# Redesigning a minibinder for a frog olfactory binding protein

The target, olfactory binding protein from Xenopus laevis: MLPTVRLVLLSLVFISQMHAADIPVDPDFTVDKLLGEWTGVAAASNSPMLMKKKEQMKTEPVTKYWMDGANLISSTAFRTSKGCKTRKVILKEAEKGRYTYTGKGESRMSIIRITPTLCLEHTITTMPNGNIYFNLKLYKKGAEPPKEMEKFTEYALSLGLKKENVVFFEKGEKCPSN

The starting minibinder, 77 residues long: EEDDDDDLDPDEAELFTALPGPGSEDDEGLSPEERAARAERMARAQGRQAAFYRQNVKKSGMTPEEVRELAERLFGD

This is the structural model for those sequences.
């Protein structure tokens, strides 16, 4: 037996188990529940950009999820100073309710809670420069704002975010999700 | 119309780090060696992410277990 190789393998397994145990995932998650169009209600992040652009980010973003073969695709439409923009992400399933993607950085998304009208999503991203960002997002389907809005801030604080890191979106001229 | 992502204001580009980011890469067309390298980058990133998560939860005065219980209490099931 090779004790050094065994120790390294055990360490890698232990680290992976810690990732899966720490960030919650809705135990009843199925990808079918995520598909379709969602309207952003709130977001929270440790990104300095959120603090700078908080007042400019008041208009509800729209995210659509669909399947392209085995891949989950998300497309988010949002308003910028140059008008509406759309960003598409190709999500790879890592385990039930968790997805990874590689873009400018390396990201892991976890669906903490999902119902027919509500989705709480956590994304953590490591950028090439080593910076790490949380992105906590609350989505809705339908016209009613979820009662969970006050709960969103409390949860964001539990992640080490501050109240100033939280944005609540307002109704306005939405960008096309197509 | 110039719809390249590179047209974004630098402040708006940084916003994508806080919201869904720019488009992502696909594994299609990668050699076995390139796929392995990507997997190792992701694993290293996930290790740093786990440490960062715990550090920030601890700064809030909580443990990861308490955060899991909070999520269940606040958002149900």
């Amino acid at each position: 037996m090779l004790p050094t190789v065994r120790l390294v393998l055990l360490s890698l397994v232990f680290i992976s188990q810690m990732h899966a145990a720490d960030i919650p995932v809705d135990p009843d998650f199925t990808v079918d529940k995520l598909l379709g169009e969602w309207t952003g209600v709130a977001a929270a992040s440790n990104s300095p950009m959120l603090m700078k652009k908080k007042e400019q980010m008041k208009t509800e973003p729209v995210t659509k999820y669909w399947m392209d073969g085995a891949n989950l695709i998300s497309s988010t439409a949002f308003r910028t100073s140059k008008g509406c923009k759309t960003r598409k992400v190709i999500l790879k399933e890592a385990e039930k309710g968790r997805y990874t993607y590689t873009g400018k950085g390396e990201s892991r998304m976890s669906i903490i809670r999902i119902t027919p009208t509500l989705c709480l999503e956590h994304t953590i991203t490591t950028m090439p420069n080593g910076n790490i960002y949380f992105n906590l997002k609350l989505y809705k389907k339908g016209a009613e704002p979820p009662k969970e809005m006050e709960k969103f801030t409390e949860y964001a604080l539990s992640l080490g975010l501050k109240k100033e890191n939280v944005v609540f979106f307002e109704k306005g001229e939405k960008c096309p999700s197509n | 119309e110039e719809d390249d992502d590179d047209d974004l204001d630098p402040d708006e580009a940084e916003l994508f780090t806080a919201l869904p980011g720019p488009g992502s890469e696909d594994d299609e067309g990668l050699s076995p060696e390139e796929r392995a390298a990507r997997a190792e980058r992701m694993a290293r990133a996930q290790g740093r992410q786990a440490a960062f998560y715990r550090q920030n939860v601890k700064k809030s005065g909580m443990t990861p277990e308490e955060v899991r219980e909070l999520a269940e209490r606040l958002f149900g099931d």

At the start, the binder's acidic N-terminal loop lies along target K82, K85 and R87, and its helix 1 meets target M49, M57 and F78. The following loop reaches target K92 and T102. Helix 2 crosses the target strands bearing E106, I124 and F134, while helix 3 rests against the target helix bearing K151, Y155 and S158.

Every structure and binding outcome here comes from computation, not measurement. Each round alters the incumbent, the best design so far, and is judged against it.

## Round 1: D11W, Q49F, P64R

Do D11W, Q49F and P64R strengthen the binder's hold on the target?

Result: No, predicted binding gets far weaker, and the changes are dropped. Binder Q49, in helix 2, hydrogen-bonds to target T126 and the backbone of E106 and I124. Phenylalanine cannot make those bonds and instead sits against target I23, H122, I124 and F134. Binder W11 adds contact with target Q56 and M57, R64 trades target D22 for H19 and A20, and the pose shifts. Losing the glutamine's bonds is a plausible cause, but no change is tested alone.

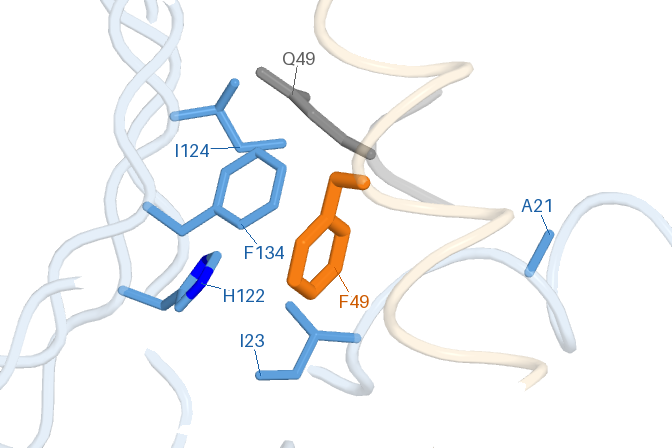
Q49F near target I23, H122, I124 and F134, with the old side chain gray, the new one orange and target residues blue. Each close-up shows one of several predicted models, with close polar atoms joined by dashes; the discussion ignores those that don't recur across predictions.

## Round 2: D3Y

Does D3Y strengthen binding to the target?

Result: No, modelled binding stays about the same. Neither aspartate nor tyrosine keeps a lasting contact from this spot in the binder's N-terminal loop, so the ring seems to have nothing to grip.

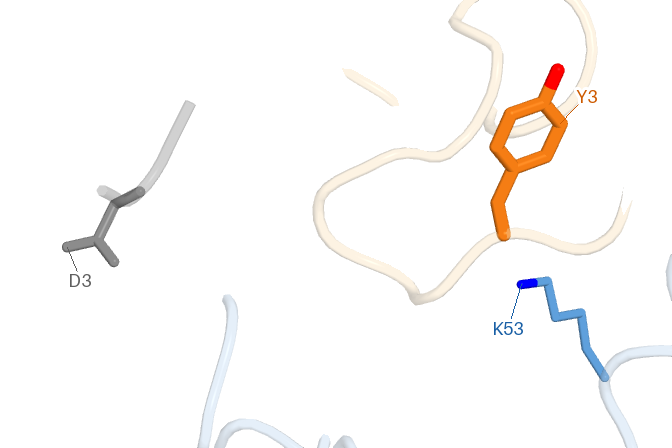
D3Y, shown with target K53.

## Round 3: E1Q

What impact does E1Q have on binding strength?

Result: Predicted strength is essentially unaffected. The change removes a negative charge from the binder's first residue, which settles on no target partner in either form.

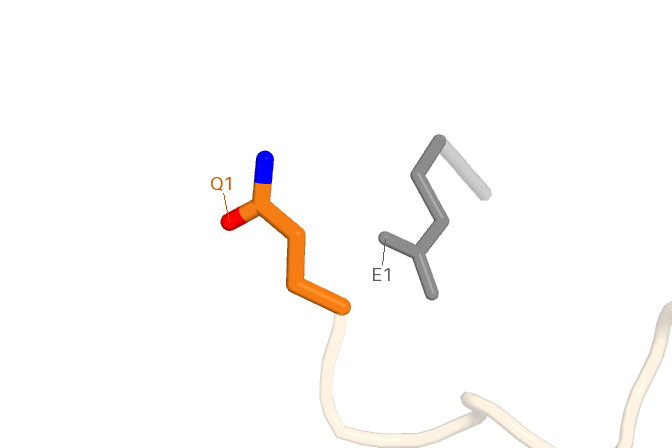
E1Q, with no target residue near enough to draw.

## Round 4: E2T, D27Q, A45G

After E2T, D27Q and A45G, how well does the binder bind?

Result: It is expected to bind about as well as before. Binder Q27 gives up the loop's salt bridge to target K92, and G45, lacking alanine's methyl group, loses helix 2 packing against target E106 and T126. Position 2 stays unengaged. The pose shifts and binder Q49 gains a hydrogen bond to target R108, which may help offset the losses.

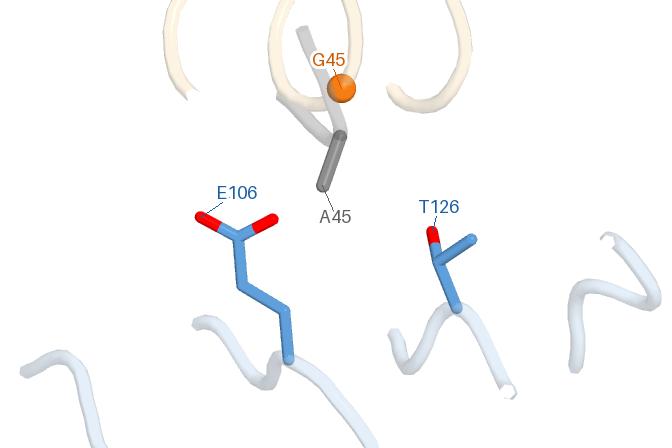
A45G beside target E106 and T126.

## Round 5: L19N, G23W, R54F

Do L19N, G23W and R54F tighten the binder's hold?

Result: No, computed binding stays roughly where it was. In helix 1, binder L19 only grazes the target, whereas the N19 amide hydrogen-bonds to target S107 and the backbone of K104 and G105. Binder W23 leans on target K88, but F54 loses arginine's salt bridge to target D22 and its contact with M18. The gains and losses may cancel.

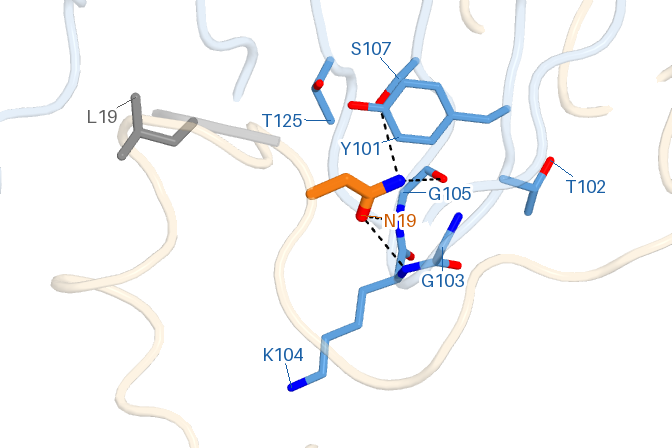
L19N among target Y101, G103, K104, G105 and S107.

## Round 6: E2I, E25D, N56Q

Do E2I, E25D and N56Q strengthen binding?

Result: No, predicted binding is about the same. Binder I2 finds target K85 and T86, while the conservative changes keep their partners: D25 still bonds to the backbone of target T102, and Q56 still touches target F134. The binder shifts, losing hydrogen bonds to target K82 and the S81 backbone.

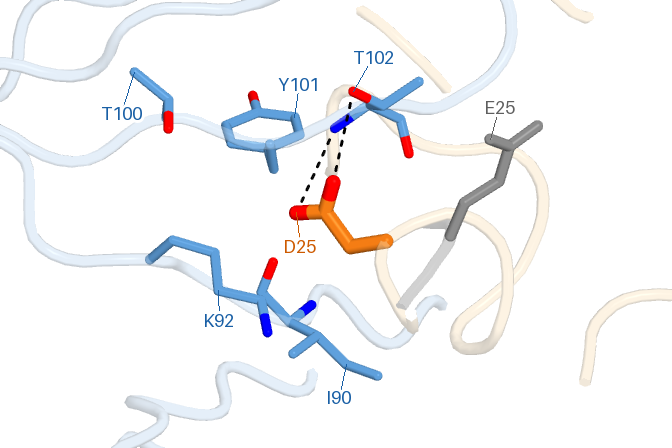
E25D near target K92, Y101 and T102.

## Round 7: E25D, A45H, R68F

How do E25D, A45H and R68F affect binding strength?

Result: Modelled strength hardly moves, and the starting design remains the incumbent. In a shifted pose, binder D25 hydrogen-bonds to target K92 and T102 but approaches the like charge of target E106. Binder H45 keeps alanine's partners, and F68 in helix 3 touches target H19 as well as P24. With round 4, this suggests that position 45 tolerates different sizes.

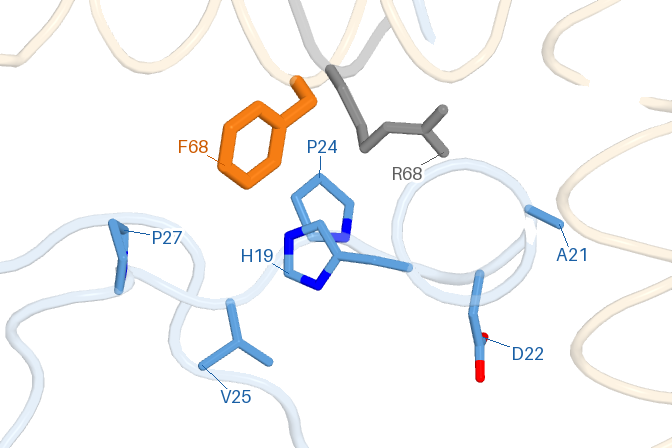
R68F near target H19, D22 and P24.

## Round 8: P20Q

After P20Q, how well does the binder bind?

Result: It is predicted to bind better, and this design becomes the incumbent. Binder P20, in helix 1, merely brushes target K137. Glutamine reaches target strand residue T76, resting against it and forming a hydrogen bond, while its backbone bonds to target Y101. Nearby, binder E12 and L15 gain contact with target K53. This lone change earns the credit, probably because it supplies a polar side chain and frees the backbone from proline's ring.

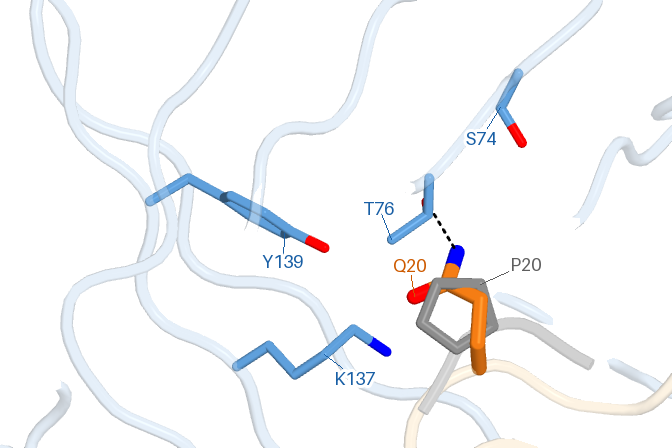
P20Q with target S74, T76, K137 and Y139.

## Round 9: P22A

Does P22A strengthen the binder's grip?

Result: No, predicted binding stays roughly level. In the loop after helix 1, binder P22 touches target K104, G105, T125 and M127. The smaller alanine retains K104 and M127, so the other contacts appear dispensable. Removing a proline is evidently no general recipe.

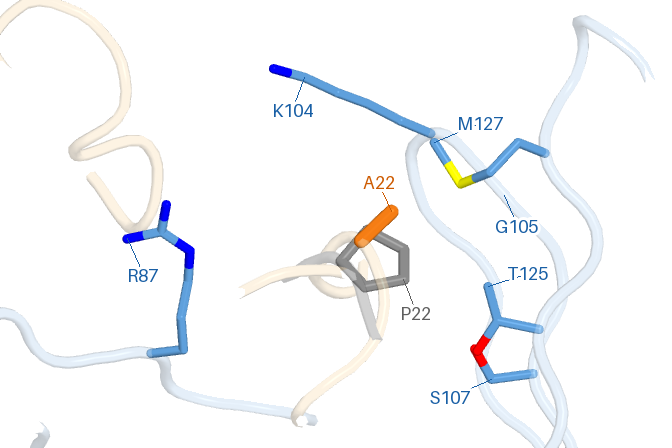
P22A beside target K104, G105, T125 and M127.

## Round 10: D11E, F16M, F52A

Do D11E, F16M and F52A make binding stronger?

Result: No, computed binding stays about the same. The longer binder E11 keeps a salt bridge to target K52 and adds one to K53. Removing the aromatic rings costs packing: binder M16 loses target M57, T76 and T86, and A52 loses target F134. Better charge pairing may compensate, though the effects cannot be separated.

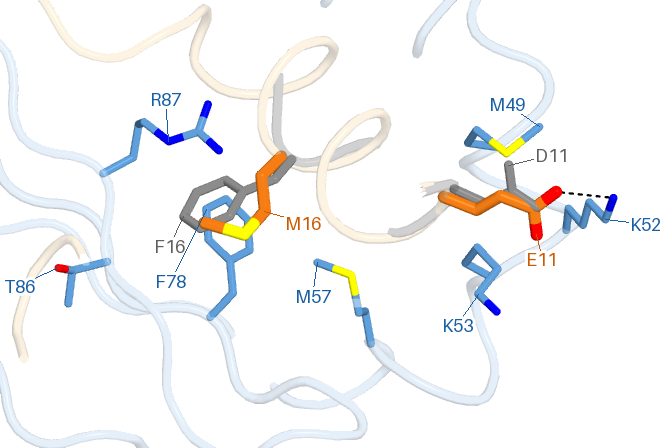
F16M and D11E with target K52, K53, M57, F78 and R87.

## Round 11: E1Q

What does E1Q do to binding strength now that the binder carries Q20?

Result: Predicted strength is practically unchanged. As in round 3, neither the acid nor the amide holds onto the target, so charge at this tip seems unimportant.

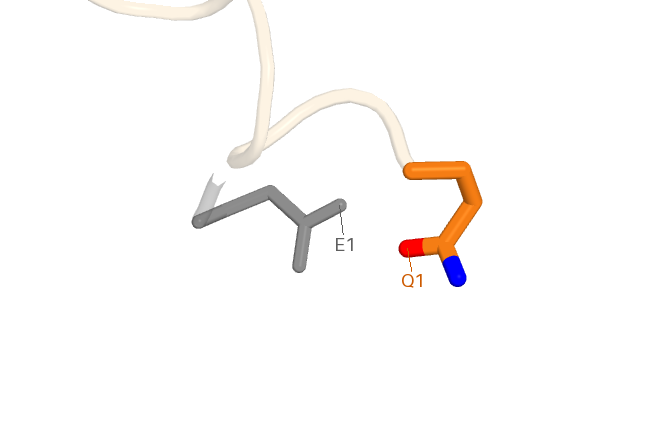
E1Q, with no target residue within drawing range.

## Round 12: G76Q

After G76Q, how well does the binder bind?

Result: About as well as before, the prediction suggests. Near the binder's C-terminus, glycine and glutamine alike only skim target R113. Some contacts rearrange elsewhere, but the added amide finds no firm partner.

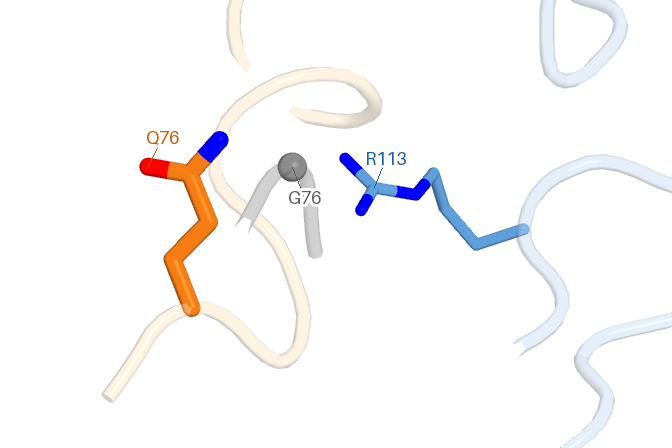
G76Q near target R113.

## Round 13: L19F, F52L, P64A

Do L19F, F52L and P64A strengthen the binder's hold?

Result: No, predicted binding gets weaker, and the incumbent stands. Binder F19 spreads over a largely nonpolar patch that includes target A43, M57, P61 and F169, but loses a backbone hydrogen bond to target N135. Binder L52 keeps target I132 and F134, while A64 lets go of target D22. The ring may crowd its site, or proline may help set the start of helix 3. Round 1 also removes P64, but neither round isolates it.

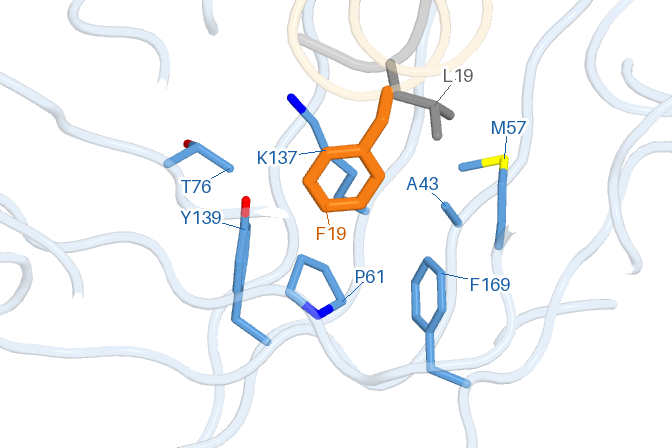
L19F among target A43, M57, P61, T76, K137 and F169.

## Round 14: S60N

Does S60N strengthen binding to the target?

Result: No, modelled binding remains about the same. At the end of helix 2, binder S60 hydrogen-bonds to the backbone of target S158, and asparagine bonds to that of L157 instead. One small polar side chain apparently stands in for the other.

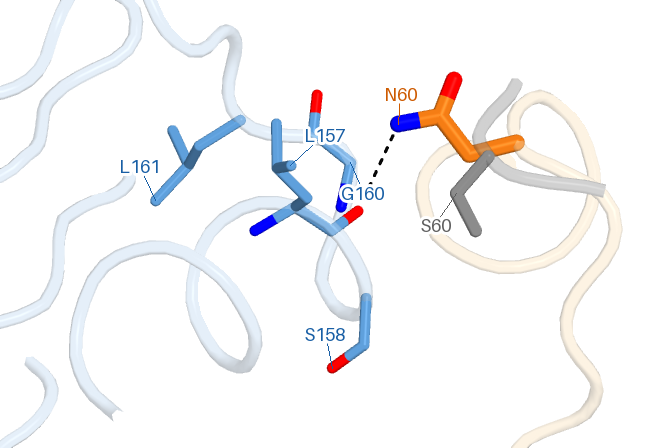
S60N beside target L157 and S158.

## Round 15: E25I

What impact does E25I have on binding strength?

Result: Computed strength is essentially unaffected. Both binder residues touch target G103 and pair backbone to backbone with T102. A main-chain bond needs no particular side chain, which may also explain why the rounds containing E25D make little difference.

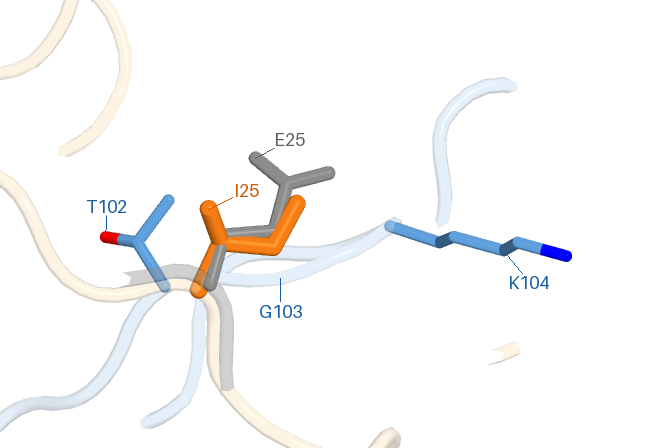
E25I with target T102, G103 and K104.

## Round 16: D7N, A71E, D77S

After D7N, A71E and D77S, how well does the binder bind?

Result: It is expected to bind better, and all three changes join P20Q in the incumbent. In helix 3, binder A71 touches target P24 and Y155. Glutamate keeps Y155, reaches target I112 and forms a salt bridge with R113. Binder N7 loses its links to target K82 and K85, though D9 now pairs with K82, and binder S77 has no lasting contact. The R113 bridge is an attractive explanation, but the rearranged N-terminal loop could also contribute.

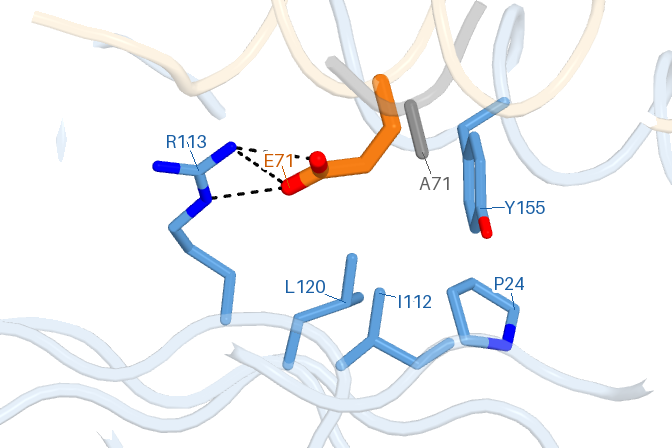
A71E with target P24, I112, R113 and Y155.

## Round 17: D4S

Does D4S tighten the binder's grip?

Result: No, predicted binding stays roughly where it was. Binder D4 lies against target K85 and hydrogen-bonds to the T86 backbone, and serine keeps none of this. The contacts do not explain why the loss costs so little.

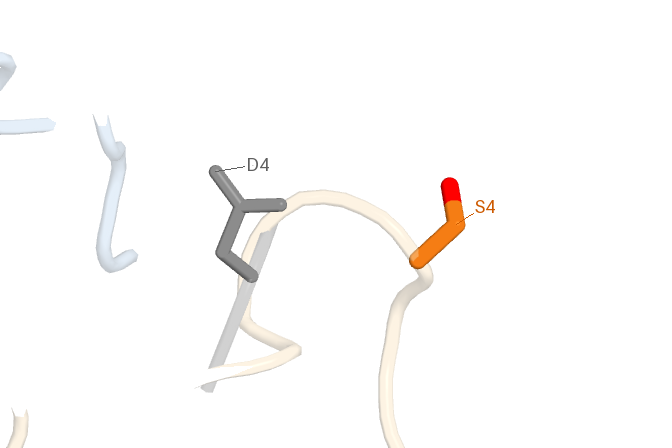
D4S, with no target residue close enough to show.

## Round 18: E14A

Does E14A strengthen binding?

Result: No, computed binding stays about the same. Alanine keeps helix 1 in touch with target M49 but gives up salt bridges to K52 and K53. Such bridges may be worth little here, since water competes for the charged groups.

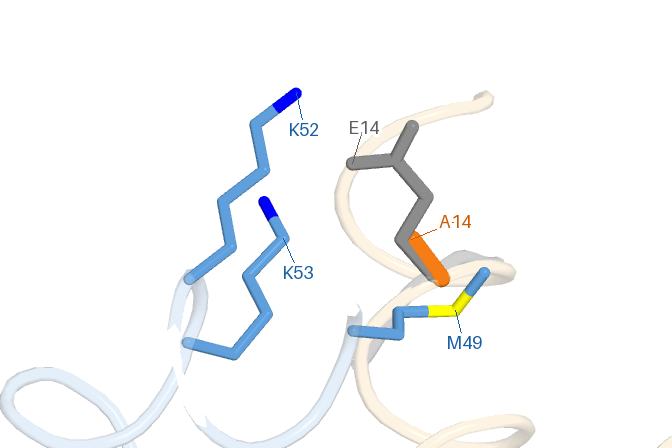
E14A beside target M49, K52 and K53.

## What does this target want from a binder?

The best design comes from round 16. It carries D7N, P20Q, A71E and D77S, has a confidently modelled interface, and is predicted to bind far better than the start.

Its sequence: EEDDDDNLDPDEAELFTALQGPGSEDDEGLSPEERAARAERMARAQGRQAAFYRQNVKKSGMTPEEVRELEERLFGS

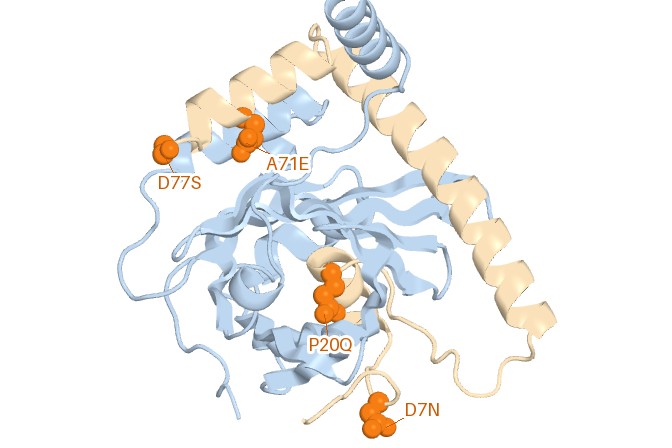
The whole final complex, with the target pale blue, the binder pale orange and side chains that differ from the start as orange spheres.

The predictions favor nonpolar packing joined by well-placed polar groups. Binder L15, F16 and L19 cover the area around target M57 and F78, binder F52 meets target I132 and F134, and binder V67, L74 and F75 gather around target Y155. These roles are read from the model, and smaller side chains at 16 and 52 are tolerated alongside D11E.

The clearest preference is glutamine over proline at binder position 20, within hydrogen-bonding reach of target T76. The predictions also favor glutamate at 71, facing target R113, at least together with N7 and S77.

They argue for keeping binder Q49 as a hydrogen bonder and P64 at the start of helix 3, and for caution with aromatic rings at 11, 19 and 49, although that evidence comes from combined changes. Single changes at binder positions 1, 3, 4, 14, 22, 25, 60 and 76 leave predicted binding about level. Avoid judging a change by added contact alone: the broad packing of F19 comes in a design predicted to bind less well.